A single lysine, on a strand of the CRISPR-associated protein Csx16, meets three loops of the antibody Fv we are about to change.

Target sequence: MTTWFVSRHIGAIEWIKQQPIHIDRFVEHLNVANIQADDIVIGTLPIHLAAEVCQKGAKFYFLSVNVARYQRGTELTCEQLVEQGCSLQPFYIEKL

Starting design: VH: QITLKESGPTLVKPTQTLTLTCTFSGFPLSNSTMAVSWIRQPPGKALEWLASINGKDEKRYNPSLKSRLTVTKDTSKNQVVLTMTNMDPVDTATYYCARRYRFRFDYWGQGTLVTVSS VL: DIQMTQSPSSLSTSVGDRVTITCRASQDILAWLAWYQQKPGKAPKLLIYDADSLESGVASRFSGSGSGTDFTFTISSLQPEDVATYFCQQYVEYPYTFGQGTKLEIK

That lysine is Lys59, touched by VH Phe103, VL Trp32 and VL Tyr91. Binder residues carry VH or VL, all others belong to the target, and numbering runs sequentially along each chain. Every structure and binding change here is computed, not measured. Each round applies its swaps to the running best, initially the starting design.

## Round 1

VH Thr33 rests on Gln55, and VH Phe103 on Gly57, Ala58, Lys59 and Tyr92. Would VH Thr33Ser + VH Phe103His make a stronger or a weaker candidate?

Far weaker, the prediction says, with no reliable binding arrangement. Both swaps shed nonpolar surface, which may loosen the packing.

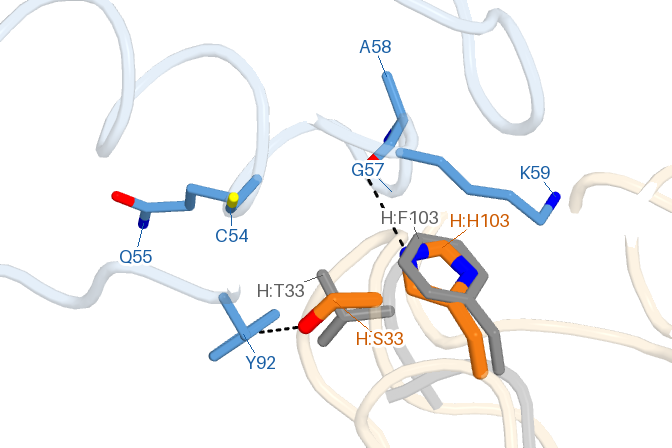
VH Thr33Ser + VH Phe103His (old side chains gray, new orange) with target Gln55, Gly57, Lys59 and Tyr92 (blue). These views use one predicted model apiece and draw its polar contacts as dashes; the text follows the consensus of the predictions, so the two can differ.

## Round 2

VL Asp28 touches Pro20, and VL Tyr91 makes a backbone hydrogen bond to Lys59. Is VL Asp28Trp + VL Tyr91Asp likely to make the binder stickier?

No, it is predicted to be less sticky. The tryptophan spans Gln19, Pro20, Ile21 and Leu88, and the aspartate adds a salt bridge to Lys59. VH Tyr101 loses its hydrogen bond to Glu94, but against these gains that hardly explains the decline.

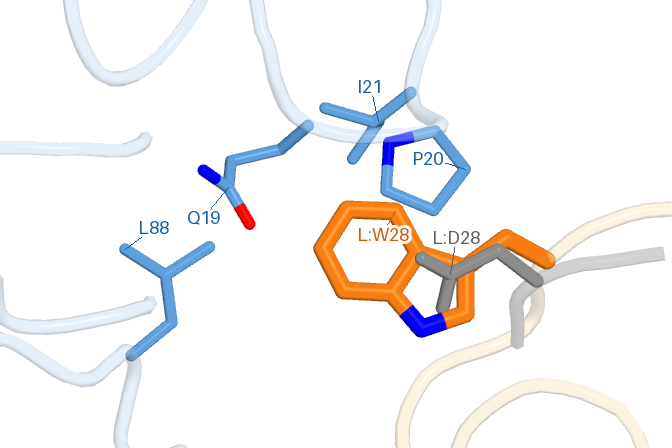
VL Asp28Trp with Gln19, Pro20, Ile21 and Leu88.

## Round 3

VH Asn54 grazes Ala37, VH Arg60 salt-bridges Asp38, and VL Leu30 lies against Ile21 and Tyr61. Is VH Asn54Gly + VH Arg60Asn + VL Leu30His affinity-enhancing, affinity-reducing or neutral?

Sharply affinity-reducing, as modelled, and the binder's placement becomes uncertain. Giving up a charge pair and a greasy side chain together is probably costly.

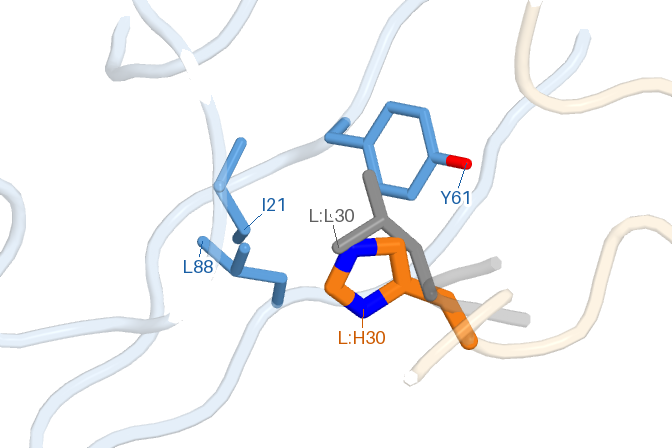
VL Leu30His with Ile21, Tyr61 and Leu88.

## Round 4

VL Ile29 has no lasting contact, whereas VH Arg60 holds Asp38 and VH Phe103 covers Gly57 through Lys59. Would VH Arg60Tyr + VH Phe103His + VL Ile29Val bind more strongly or more weakly?

Much more weakly, by prediction, without a trustworthy fit. Removing the charge opposite Asp38 is one suspect.

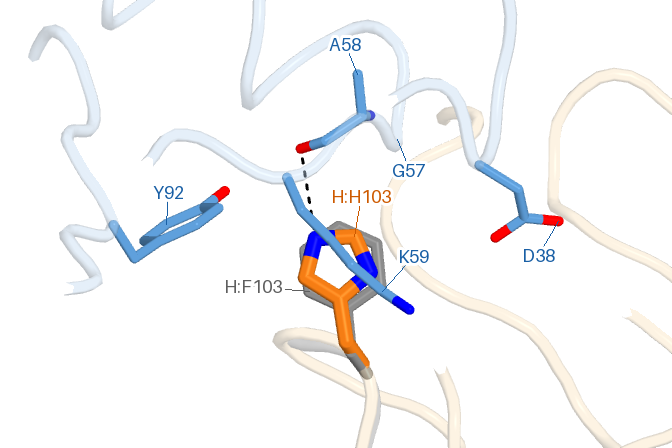
VH Phe103His with Gly57, Ala58, Lys59 and Tyr92.

## Round 5

VH Ser32 brushes Ala37, Lys56 and Gly57, VH Phe103 meets Lys59, and VL Asp28 meets Pro20. Does VH Ser32Tyr + VH Phe103Arg + VL Asp28Arg add stickiness?

No, computed stickiness falls steeply, and no clear arrangement emerges. An arginine beside Lys59 may be repelled.

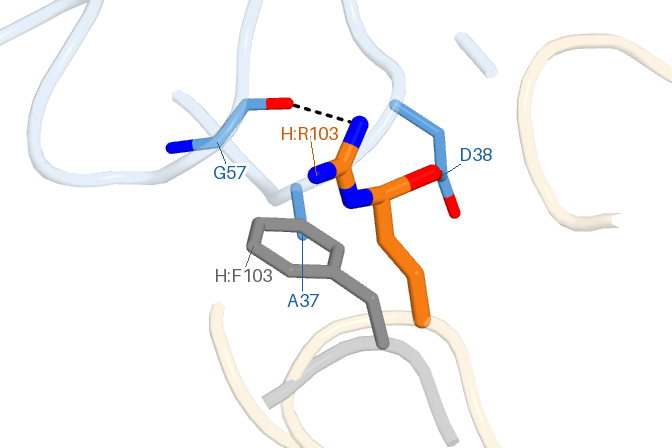
VH Phe103Arg with Ala37, Asp38 and Gly57, the old binder overlaid on the new pose.

## Round 6

VH Arg100 pairs with Asp38, VH Arg102 pairs with Glu94 and leans on Tyr92, and VL Val92 skims Met1, Ile40 and Lys59. How would you classify VH Arg100Ile + VH Arg102Thr + VL Val92Trp?

Strongly affinity-reducing in the model, which cannot place the binder reliably. Removing two salt bridges is a plausible cause.

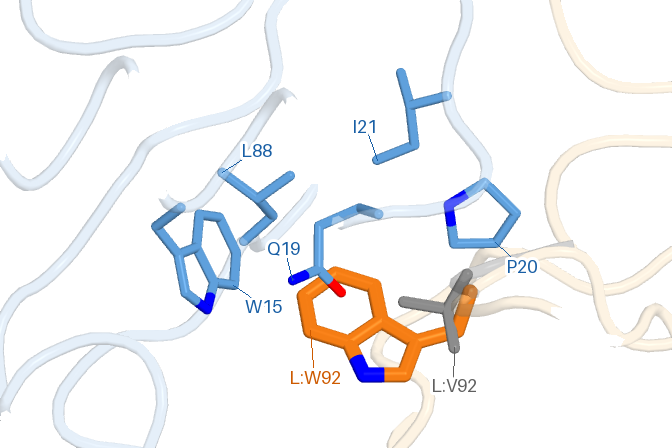
VL Val92Trp with Trp15, Pro20 and Ile21, the old binder overlaid on the new pose.

## Round 7

VL Trp32 covers Ile40, Phe60, Tyr61 and Pro90, and shares Lys59 with VH Phe103. Would VH Phe103His + VL Trp32Phe be stronger or weaker?

Neither: predicted binding is about equal, so the running best stands. The histidine leaves Tyr92 but hydrogen-bonds to the Ala58 backbone, while the phenylalanine gives up Phe60 and Tyr61. The new bond may offset the lost packing.

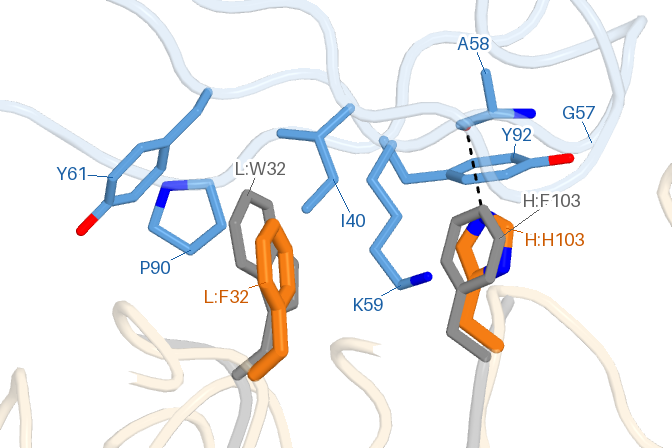
VH Phe103His + VL Trp32Phe with Ile40, Ala58, Lys59 and Pro90.

## Round 8

VH Glu58 just reaches Ala37, and VL Glu93 just reaches Met1. Is VH Glu58Thr + VL Glu93His likely to be stickier?

No, it is modelled as about unchanged and is not kept. The threonine makes no persistent contact, the histidine grazes Ile40, and VH Arg60 gains a hydrogen bond to the Ala37 backbone. Both swapped positions appear peripheral.

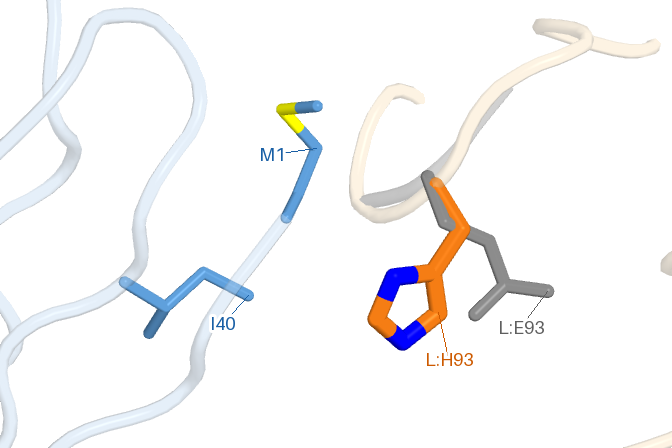
VL Glu93His with Met1 and Ile40.

## Round 9

VH Tyr101 hydrogen-bonds to Glu94, VL Asp28 touches Pro20, and VL Val92 skims Lys59. Does VH Tyr101Arg + VL Asp28Leu + VL Val92Glu enhance affinity, reduce it or leave it alone?

It reduces predicted affinity. The leucine finds Ile21 and the glutamate hydrogen-bonds to Lys59 and Tyr61, but the arginine holds nothing steadily. VL Trp32 also leaves Ile40, and VL Asp50 leaves Pro90, so the losses may dominate.

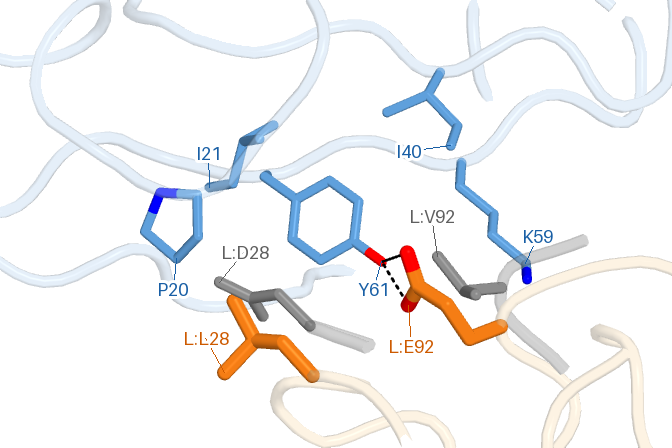
VL Asp28Leu + VL Val92Glu with Pro20, Ile21, Lys59 and Tyr61.

## Round 10

Recall VH Thr33 on Gln55, VL Trp32 across Ile40, Tyr61 and Pro90, and VL Val92 grazing Lys59. Would VH Thr33Val + VL Trp32Phe + VL Val92Thr be stronger or weaker?

Stronger, by prediction, and it becomes the running best. The valine keeps Gln55 and adds Tyr92, the phenylalanine loses only Phe60, and the threonine remains marginal. VH Tyr101 loses its bond to Glu94 and VH Phe103 leaves Tyr92, while VH Arg60 bonds to the Ala37 backbone. Valine's methyl in place of a hydroxyl may improve packing, though no swap can claim the credit alone.

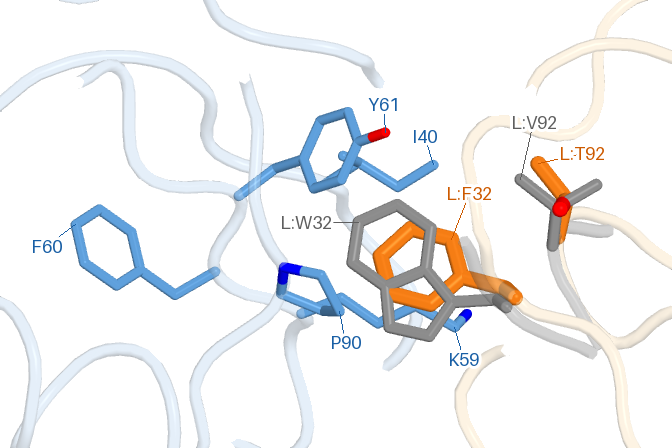
VL Trp32Phe + VL Val92Thr with Ile40, Lys59, Tyr61 and Pro90.

## Round 11

VH Phe103 covers Gly57 through Lys59, VL Asp28 now brushes Pro20 and Ile21, and VL Ala31 meets Pro90. Is VH Phe103Tyr + VL Asp28Trp + VL Ala31Leu stickier?

No, it is expected to be far less sticky, with no dependable fit. Three larger side chains may crowd the interface.

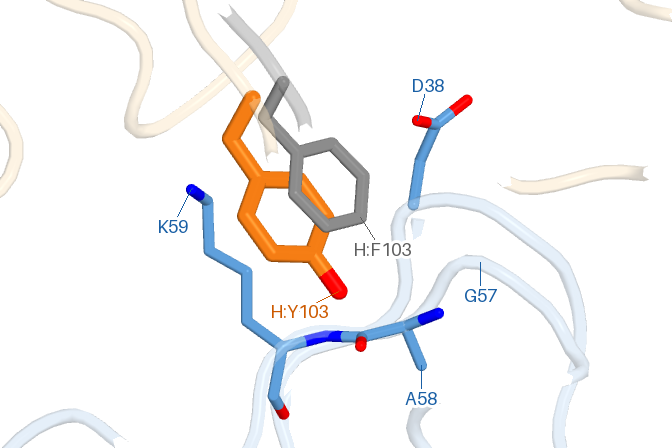
VH Phe103Tyr with Asp38, Gly57, Ala58 and Lys59.

## Round 12

VH Arg100 and VL Tyr94 both bond to Asp38, and VL Asp50 rests on Pro90. How would you classify VH Arg100Ser + VL Asp50Tyr + VL Tyr94Ile?

Heavily affinity-reducing, as computed, with the placement in doubt. Depriving Asp38 of two polar partners probably contributes.

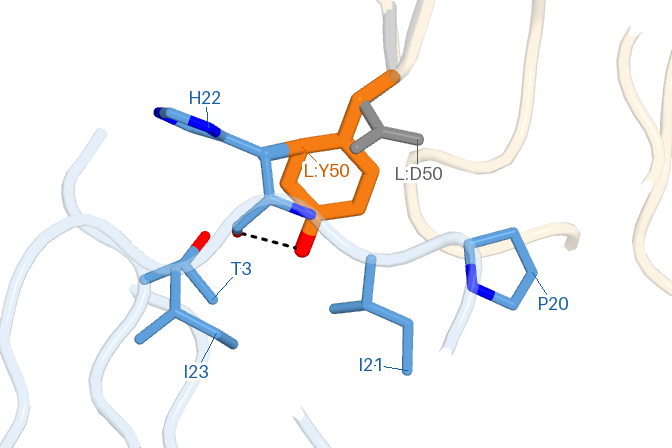
VL Asp50Tyr with Pro20, Ile21 and His22, the old binder overlaid on the new pose.

## Round 13

VH Arg102 lies against Tyr92, and VL Thr92 grazes Met1, Ile40 and Lys59. Would VH Arg102Trp + VL Thr92Asp be stronger or weaker?

Far weaker in the model, with no convincing arrangement. The more negative binder may suit a site bearing Asp38 and Glu94 poorly.

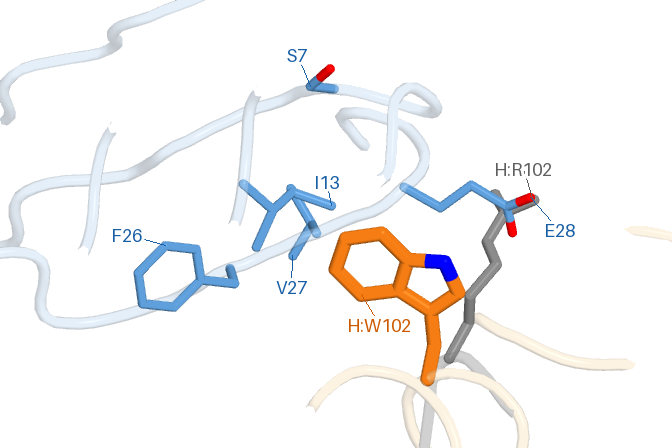
VH Arg102Trp with Ile13, Phe26 and Glu28, the old binder overlaid on the new pose.

## Round 14

VH Phe103 still covers Gly57 through Lys59, and VL Asp50 touches Pro90. Does VH Phe103Gln + VL Asp50Val make the binder stickier?

No, predicted stickiness drops sharply, and the binding mode is unresolved. A flexible glutamine may be a poor substitute for a flat ring.

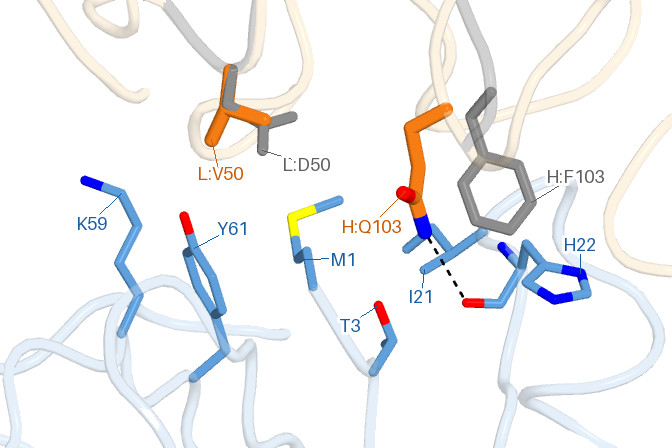
VH Phe103Gln + VL Asp50Val with Ile21, Lys59 and Tyr61, the old binder overlaid on the new pose.

## Round 15

VH Ser32 now presses on Lys56, VH Arg60 holds Ala37 and Asp38, and VL Asp28 brushes Pro20 and Ile21. Is VH Ser32Glu + VH Arg60Ile + VL Asp28Phe enhancing, reducing or neutral?

Affinity-reducing, by prediction. The phenylalanine settles onto Pro20 and Ile21, but the glutamate merely skims Lys56 and its neighbours, and the isoleucine scarcely reaches Asp38. Extra packing apparently cannot repay the lost polar bonds.

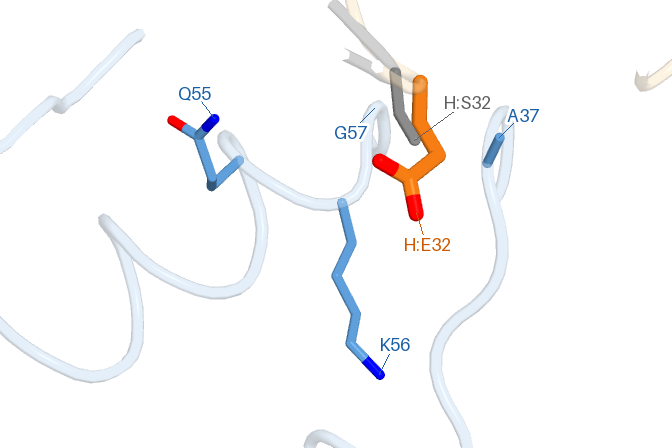
VH Ser32Glu with Ala37, Gln55, Lys56 and Gly57.

## Round 16

VH Phe103 lies along Gly57 through Lys59, while VL Tyr94 touches Met1 and hydrogen-bonds to Asp38. Would VH Phe103His + VL Tyr94Phe be stronger or weaker?

Stronger, as modelled, and both swaps are kept. The histidine hydrogen-bonds to the Gly57 backbone and still touches Lys59, while the phenylalanine retains only packing against Asp38. A ring able to bond to backbone may suit this spot, but histidine also appears in two steep losses and a tie, so its company seems to matter.

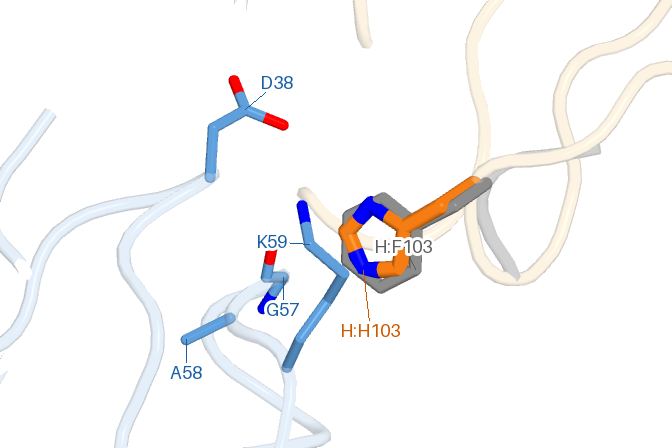
VH Phe103His with Asp38, Gly57, Ala58 and Lys59.

## What does Csx16 want?

The overall best design: VH: QITLKESGPTLVKPTQTLTLTCTFSGFPLSNSVMAVSWIRQPPGKALEWLASINGKDEKRYNPSLKSRLTVTKDTSKNQVVLTMTNMDPVDTATYYCARRYRHRFDYWGQGTLVTVSS VL: DIQMTQSPSSLSTSVGDRVTITCRASQDILAFLAWYQQKPGKAPKLLIYDADSLESGVASRFSGSGSGTDFTFTISSLQPEDVATYFCQQYTEFPYTFGQGTKLEIK

It carries VH Thr33Val + VH Phe103His + VL Trp32Phe + VL Val92Thr + VL Tyr94Phe. Its predicted binding is far better than the start's, with moderate confidence in the interface.

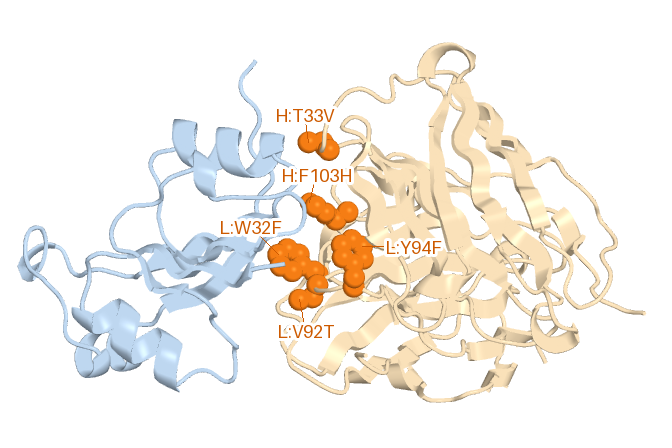
The final complex, target pale blue and binder pale orange, with changed side chains as orange spheres.

The predictions favor arginines facing the target's acids: VH Arg60 and VH Arg100 at Asp38, and VH Arg102 at Glu94. Around Lys59 they favor compact rings, VH His103 and VL Phe32, with the backbone bond from VL Tyr91. Nonpolar side chains complete the fit: VH Val33 on Gln55, VL Phe94 on Asp38, and VL Leu30 and VL Ala31 across Ile21, Ile40, Tyr61 and Pro90.

Because swaps always come in groups, the cautions are inferences. The predictions argue against removing those arginines, replacing VL Asp28 or VL Asp50 with greasier residues, and putting arginine, glutamine or tyrosine at VH position 103.